# Reading a minibinder's interface with a bacterial deacetylase

The target was N-acetyl-alpha-D-glucosaminyl L-malate deacetylase 1 from Flavobacteriales, or possibly one domain of it: MKVDILAFGAHPDDVEMGCGGTVAKSIAAGKTVGIIDLTKGELGTNGNVELRDQEAKTAASILGAKFRVNLSFDDGFIFNNKENQIEIVKVIRHYMPDIILSPTQLDRHSDHGKASDLVYDASFTSGLSKLKTKFDNIDQKPWRPRINLNYQQWNDFEPDILIDISDFIEIKKEAILAFKSQVKKESNTKSTKINSENFLDSINYRAKNYGRLIDREYAEAFQSRKNIAVNNLFDLL

The starting design was a minibinder of 78 residues: SRRRRQDGGIRRGVHVAVDAYNIARSGDNSDANRAEARRLLAEFERIVREAGLDPDAAQVRLIRAKVQKFAAAVLDGQ

Computed backbone of the complex, before any changes:
């Protein structure tokens, strides 16, 4: 089953926080997006795996994602090894995405960089014809996504691409807020960096700051490890 | 302001879609839930008018499609 975009997160909510506006915008334009969570986020301070899974499904529904799959790698121990790369290669070959979105390479939480490197390496490896894989006992053809972009997480970075999400900022925020166990502070929850008043406000002001740079109200930021090719300059208008 | 009213409308529209999603995923197609699904369809269209949302805007069409999809799952379910 082919999709236009596969969006990877290390933990459920990474995709929403980093590229939720872009995901919703792409879907509203008739593109298909699948979400792949590498871990269940089981080491998180608040909530539990079952609750977080339900919140993730609600968030995916808000964005309009076609599906959401969890690969159940160990939270905090996302290793870039052959076994993990092959699991991601099977997913990439199954969904045949043109575009991969994944976490930033360097961030406060080390899982983001680990996930970034693992997904990037698996994307390249997925195109190698001598690597044989099966999905549901059916041989898969090689597939290499054309574009790999890293979305911003906690740390600021110098963006290579800014995507106008002005019409989708509210949808992005509601998708993030679907993770109630992570972003809401209640009497029985422990304080974290993402359930503070400052964090919830930061969704707005970071998107506004990037939007200002391109004369838009809100934007999302991406980096590319490789030069980005365009067919002609008018594609940039 | 117009922008503030429209942003509030989008937020309320998303909440309508989430409510429709929740009754659809419950699998409970009782008369009460069928009535609620009809109410949510009407409520979304009321929000579009009252918040001054462009019904042809991409984000409005996205939310409408979800409200309709989830309400239909309840109304057409047995």
């Amino acid at each position: 089953m082919k999709v236009d975009i596969l969006a990877f997160g290390a933990h459920p909510d990474d995709v929403e926080m980093g590229c939720g506006g872009t995901v919703a915008k792409s879907i509203a334009a008739g593109k298909t997006v699948g979400i792949i969570d590498l871990t269940k986020g089981e080491l998180g301070t608040n909530g539990n795996v079952e609750l977080r899974d339900q919140e993730a499904k609600t968030a995916a529904s808000i964005l309009g994602a076609k599906f959401r799959v969890n690969l159940s790698f160990d939270d905090g121990f996302i290793f870039n090894n052959k076994e993990n790369q092959i699991e991601i290669v099977k997913v990439i070959r199954h969904y045949m995405p043109d575009i991969i979105l994944s976490p930033t390479q360097l961030d406060r939480h080390s899982d983001h960089g680990k996930a970034s490197d693992l997904v990037y390496d698996a994307s390249f490896t997925s195109g190698l014809s001598k690597l044989k894989t099966k999905f549901d006992n059916i041989d898969q053809k090689p597939w290499r996504p054309r574009i790999n972009l890293n979305y911003q997480q906690w740390n600021d970075f110098e963006p290579d691409i800014l995507i106008d999400i002005s019409d989708f900022i509210e949808i992005k925020k509601e998708a993030i807020l679907a993770f109630k166990s992570q972003v809401k502070k209640e009497s029985n929850t422990k304080s974290t960096k993402i359930n503070s008043e400052n964090f919830l406000d930061s969704i707005n002001y970071r998107a506004k700051n990037y939007g200002r740079l391109i004369d838009r109200e809100y934007a999302e930021a991406f980096q590319s490890r490789k030069n980005i090719a365009v067919n002609n300059l008018f594609d940039l208008l | 302001s117009r922008r503030r009213r429209q942003d509030g409308g989008i937020r309320r529209g998303v909440h309508v879609a989430v409510d429709a999603y929740n009754i659809a995923r419950s699998g409970d197609n009782s008369d009460a839930n069928r009535a609620e699904a009809r109410r949510l369809l009407a409520e979304f269209e009321r929000i579009v008018r009252e918040a001054g949302l462009d019904p042809d805007a991409a984000q409005v069409r996205l939310i409408r499609a979800k409200v309709q999809k989830f309400a239909a799952a309840v109304l057409d379910g047995q």

The site included target helices around A28, from Q54 to I62 and from E170 to E174, along with loop residues such as D167, F168 and E217. It presented acidic side chains and nonpolar patches to helices 1 and 3 of the binder.

All structures and binding effects described here came from computation, not from experiment. Each variant was compared with the parent sequence, meaning the best design up to that point.

## 1. A58V

Binder A58, in helix 3, only grazed target A28 and F168. Per the model, A58V probably impaired recognition of the target. The variant had no reliable bound pose, so the reason was uncertain, but branched valine may have needed more room than the position offered. Alanine stayed.

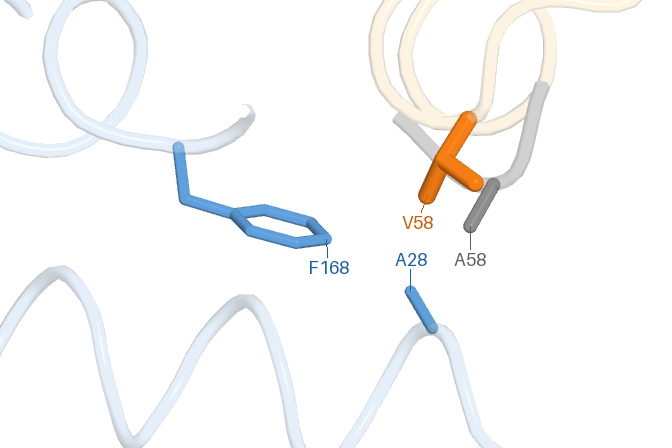
A58V beside target A28 and F168, with the old side chain in gray, the new one in orange and target residues in blue. Throughout, dashed lines are the polar contacts of just the one model drawn; the text goes by what most predictions agree on, which may be fewer bonds.

## 2. H15F

In binder helix 1, H15 lay against target E174 and hydrogen-bonded to it. With H15F applied, predicted binding was reduced, and the replacement was dropped. No dependable pose emerged. Phenylalanine kept a ring but had no nitrogen to donate a hydrogen bond, which plausibly made it a poorer partner for a carboxylate.

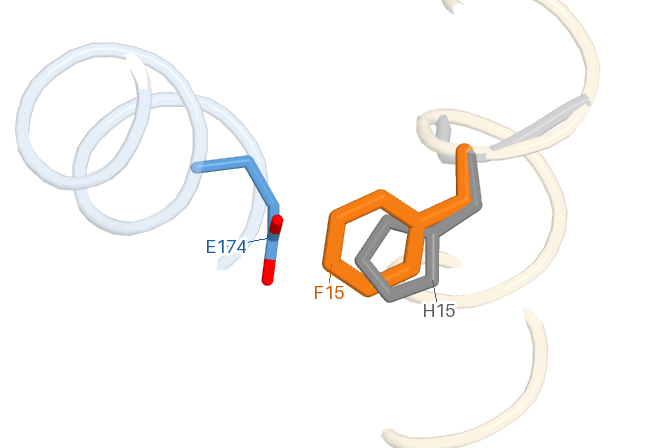
H15F laid onto the parent's pose, next to target E174.

## 3. Q59P

Binder Q59, in helix 3, rested on target loop residues D167 and F168. Applied to this binder, Q59P was predicted to be beneficial for binding. P59 kept both contacts, while binder L62 gained packing against target A24 and I27. Proline's ring restricts the backbone, and here it may have settled the helix in a better orientation. This variant became the parent sequence.

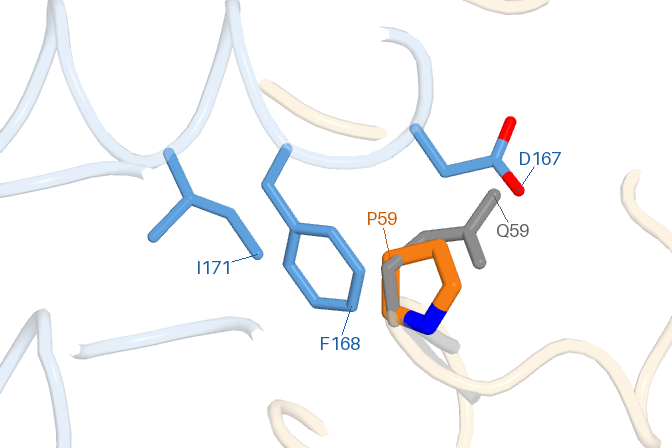
Q59P with target D167, F168 and I171.

## 4. R11Y

R11, in binder helix 1, leaned on target E174. The binder bearing R11Y was expected to stick far less well than the parent sequence, and was set aside. It could not be placed with confidence. A likely reason was the exchange of a flexible, positive side chain for a rigid, neutral ring beside an acidic surface.

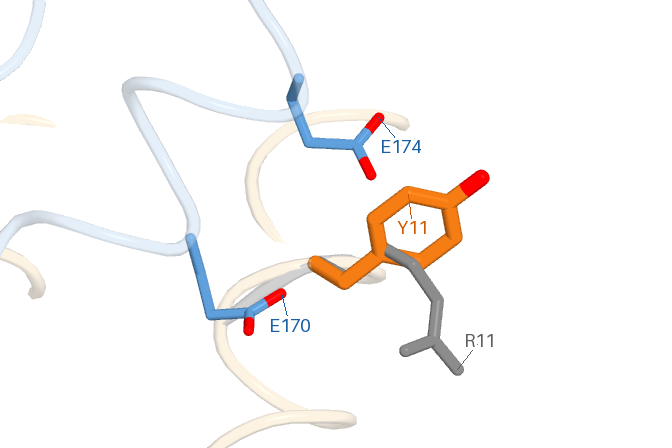
R11Y overlaid on the parent's pose, near target E170 and E174.

## 5. V18H

Binder V18, in helix 1, sat against target T58 and I62. For V18H, the predicted direction of binding was downward. The new contacts could not be trusted, but a larger, polar ring probably suited the target's isoleucine less well than a compact hydrocarbon did. The parent sequence kept valine.

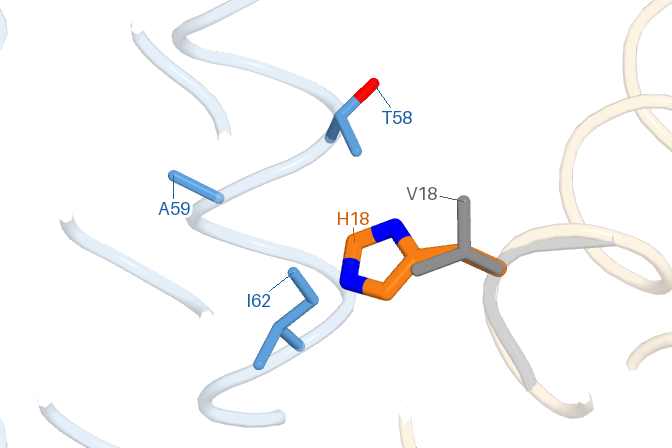
V18H superimposed on the parent's pose, with target T58, A59 and I62.

## 6. R3A

R3, in binder helix 1, formed a salt bridge with target E217. The R3A form was computed to grip the target much less tightly and was not kept. No convincing complex was obtained. Alanine had neither the charge nor the reach to preserve the bridge, suggesting that this pairing helped anchor the helix.

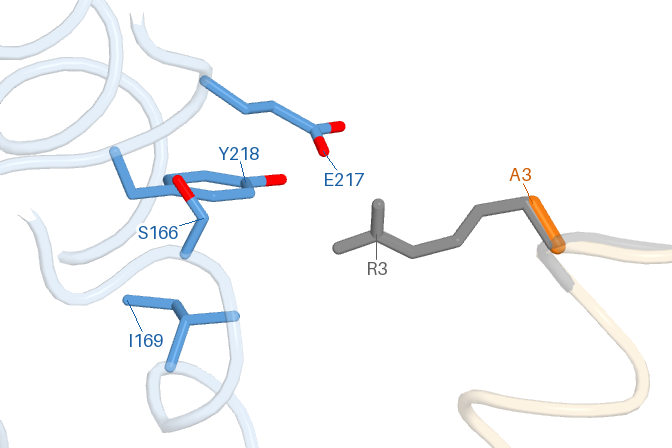
R3A laid onto the parent's pose, with target S166, I169, E217 and Y218.

## 7. P59K

The binder's P59 touched target D167 and F168. Per the model, P59K probably impaired recognition severely, so proline remained. The variant lacked a well-defined pose. Lysine could in principle have paired with the target's aspartate, but any such attraction apparently failed to make up for losing the compact, rigid ring.

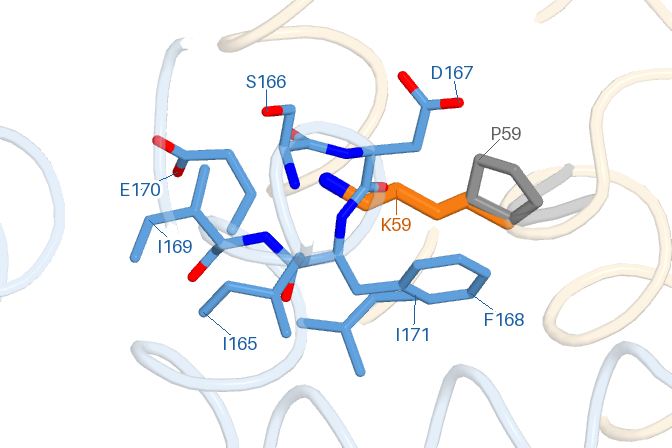
P59K overlaid on the parent's pose, along the target stretch from I165 to I171.

## 8. Y21Q

Binder Y21, in helix 1, lay across target K57, T58 and S61. With Y21Q applied, modelled binding was reduced, and the parent sequence stood. The variant's placement was uncertain. Glutamine could still offer hydrogen bonds, but presumably could not replace the broad surface of an aromatic ring against the target helix.

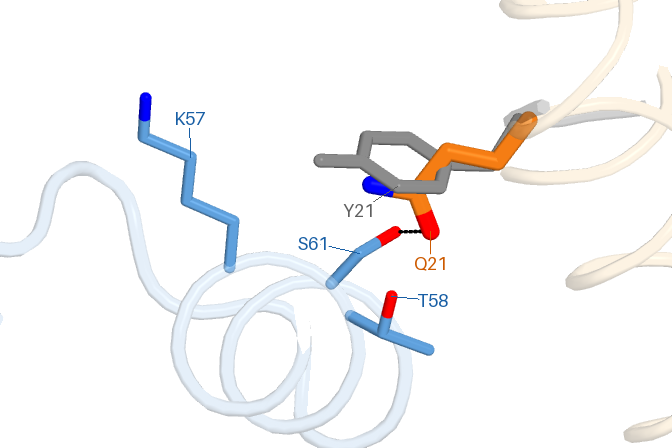
Y21Q beside target K57, T58 and S61.

## 9. V18L

Binder V18 was in contact with both T58 and I62 of the target. Applied to this binder, V18L was predicted to be detrimental to binding. L18 still met target I62 but no longer packed against T58. Together with the histidine variant, this suggested that valine's size and shape mattered as well as its nonpolar character. Valine was retained.

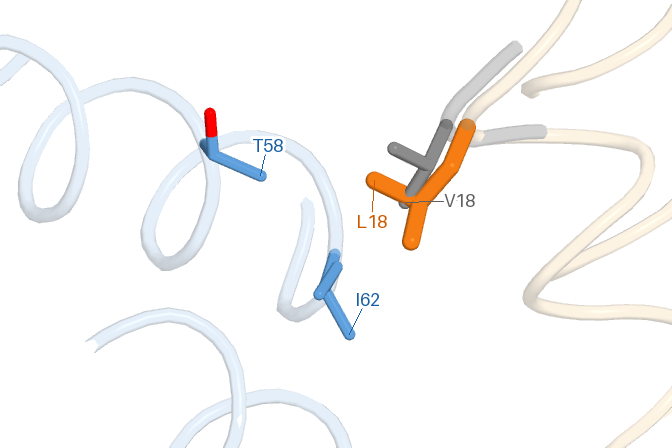
V18L with target T58 and I62.

## 10. I10H

I10, in binder helix 1, pressed against target E170. The binder bearing I10H was expected to hold on far more weakly than the parent sequence, and went no further. No trustworthy pose was found. Glutamate has a short hydrocarbon stem as well as a charged tip, and isoleucine may have fitted along it better than a polar ring could.

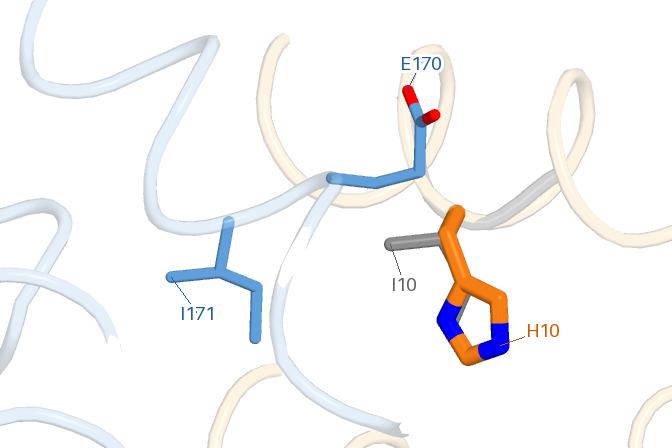
I10H superimposed on the parent's pose, near target E170 and I171.

## 11. D7E

Binder D7, in helix 1, touched target E170, bringing two negative charges close together. For D7E, predicted binding moved in neither direction to any clear degree. E7 kept the same contact and the same pairing of like charges, while binder R3 gained packing against target E217. Lengthening the side chain probably left any repulsion unresolved. The parent sequence kept D7.

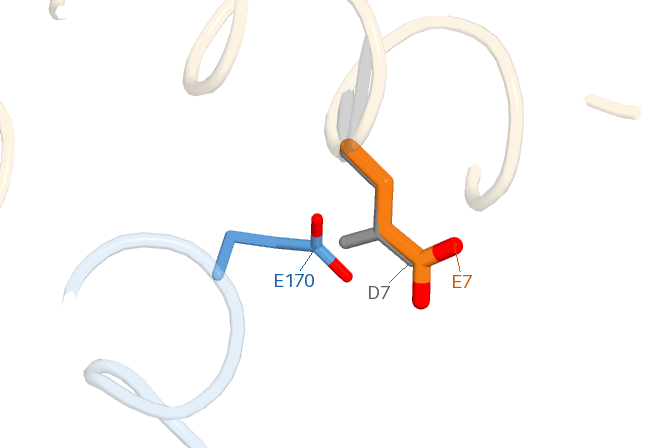
D7E next to target E170.

## 12. P59L

This replacement put leucine where binder P59 met target D167 and F168. The P59L form was computed to grip the target far less tightly and was discarded. Its contacts could not be assigned reliably. A nonpolar side chain near the target's phenylalanine seemed insufficient, consistent with a role for proline's shape or backbone constraint.

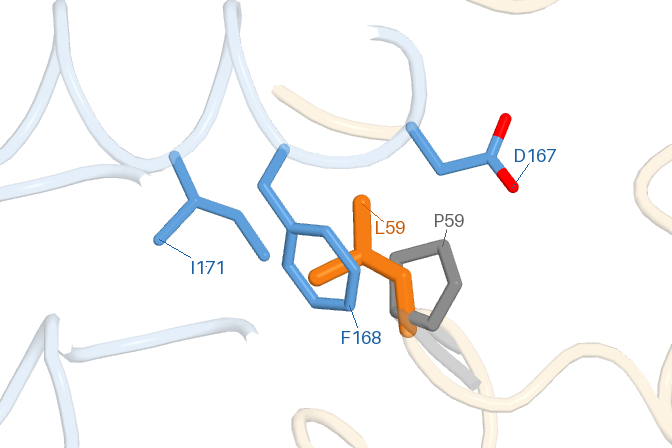
P59L laid onto the parent's pose, with target D167, F168 and I171.

## 13. P59R

Here arginine took the place of binder P59, against target D167 and F168. Per the model, P59R probably caused a large loss of recognition, and proline stayed. No pose was convincing. Glutamine, lysine, leucine and arginine had now all ranked below proline despite their different chemistry, perhaps because all were longer and more flexible.

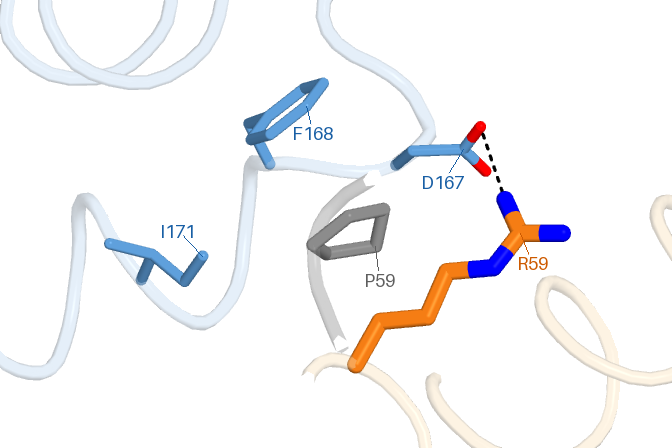
P59R beside target D167, F168 and I171.

## 14. Y21F

Binder Y21 covered target K57, T58 and S61, and phenylalanine differed from it only in lacking the hydroxyl. With Y21F applied, predicted binding was enhanced. F21 kept those contacts, and binder R25 gained a hydrogen bond to target T58. Read alongside Y21Q, this suggested that the ring was the useful part, and that removing the hydroxyl let neighbouring groups settle more favorably. The variant became the parent sequence, carrying Q59P+Y21F.

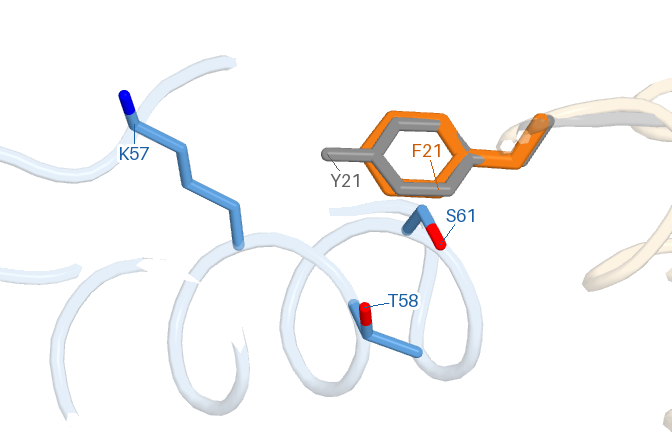
Y21F with target K57, T58 and S61.

## 15. A58Y

In the current parent sequence, binder A58 nestled against target F168. Applied to this binder, A58Y was predicted to be strongly detrimental to binding, so alanine remained. There was no reliable pose to show whether the two aromatic rings could meet. As with valine at this position, crowding was a plausible explanation.

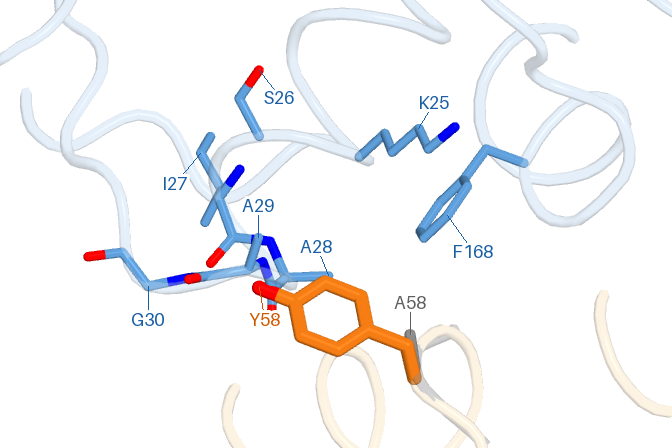
A58Y overlaid on the parent's pose, with target K25 through G30 and F168.

## 16. K66N

Binder K66, in helix 3, made only glancing contact with target S61 and G64. The binder bearing K66N was expected to stick far better than the parent sequence. N66 hydrogen-bonded to the backbone of target S61 and I62. Its short amide probably matched the distance to the main chain better than the long, mobile lysine did. K66N joined Q59P+Y21F in the parent sequence.

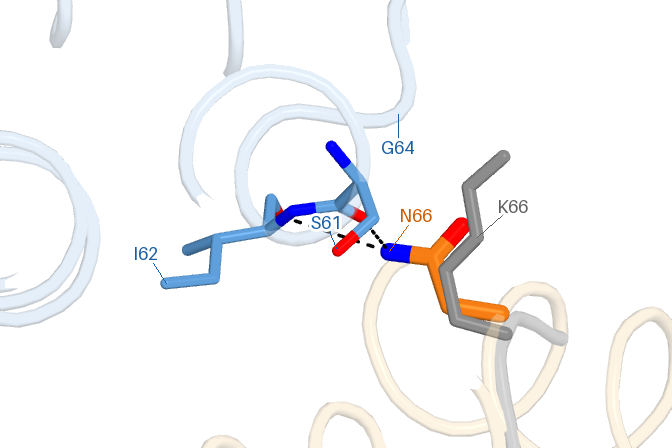
K66N beside target S61, I62 and G64.

## 17. R25Q

R25, in binder helix 1, hydrogen-bonded to target T58 and to both the side chain and backbone of target Q54. For R25Q, predicted binding stayed about level. Q25 kept only the bond to the side chain of target Q54, suggesting that the others added little net benefit, perhaps because water competed for them. R25 was retained.

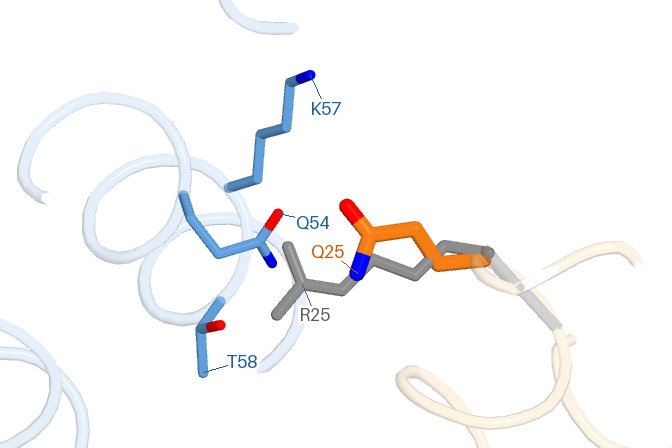
R25Q with target Q54, K57 and T58.

## 18. V14F

Binder V14, in helix 1, was tucked against target I62 and E174. The V14F form was computed to grip the target much less tightly and was not adopted. No dependable complex resulted. Valine touched two target helices at once, and a phenyl ring was probably too large for the space between them.

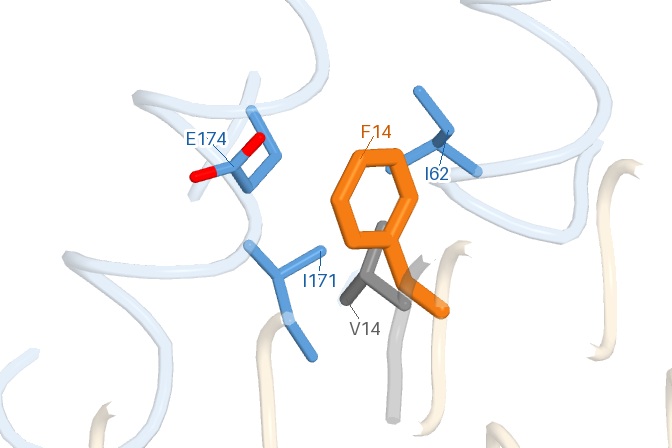
V14F superimposed on the parent's pose, with target I62, I171 and E174.

## The final design and what the target wants

The best design carried Q59P+Y21F+K66N. It ranked far above the start in predicted binding, and its interface was modelled with confidence.

Final sequence: SRRRRQDGGIRRGVHVAVDAFNIARSGDNSDANRAEARRLLAEFERIVREAGLDPDAAPVRLIRANVQKFAAAVLDGQ

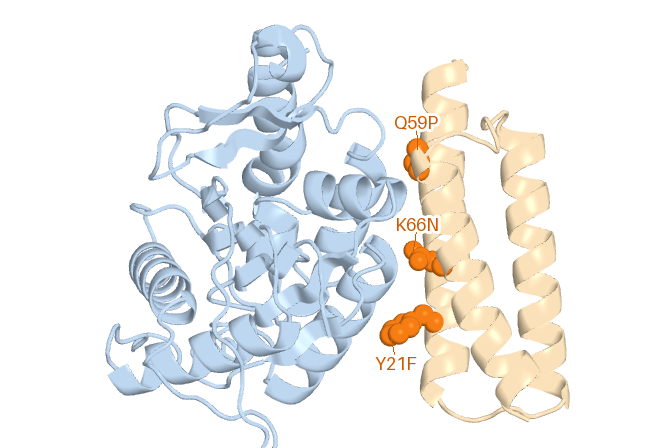
The whole final complex, with the target in pale blue, the binder in pale orange and the side chains changed by Q59P+Y21F+K66N as orange spheres.

On binder helix 1, the predictions favored positive or hydrogen-bonding partners for the target's glutamates. In the final model, binder R3 and R11 formed salt bridges with target E217 and E170, respectively, and binder H15 hydrogen-bonded to target E174. The preferred packing residues were nonpolar: isoleucine at binder position 10, compact valines at 14 and 18 against target I62, and phenylalanine at 21 across target K57, T58 and S61. Binder positions 7 and 25 tolerated the one replacement tried at each.

On binder helix 3, the predictions favored a small alanine at 58 and a rigid proline at 59 beside target F168, with asparagine at 66 to reach the backbone of target S61 and I62. Binder L62, I63 and F70 supplied further packing but were never varied.

The models argued against adding bulk at binder positions 14, 18 and 58, replacing P59, putting polar side chains in place of the packing residues at 10 and 21, or removing the charged and hydrogen-bonding groups at 3, 11 and 15.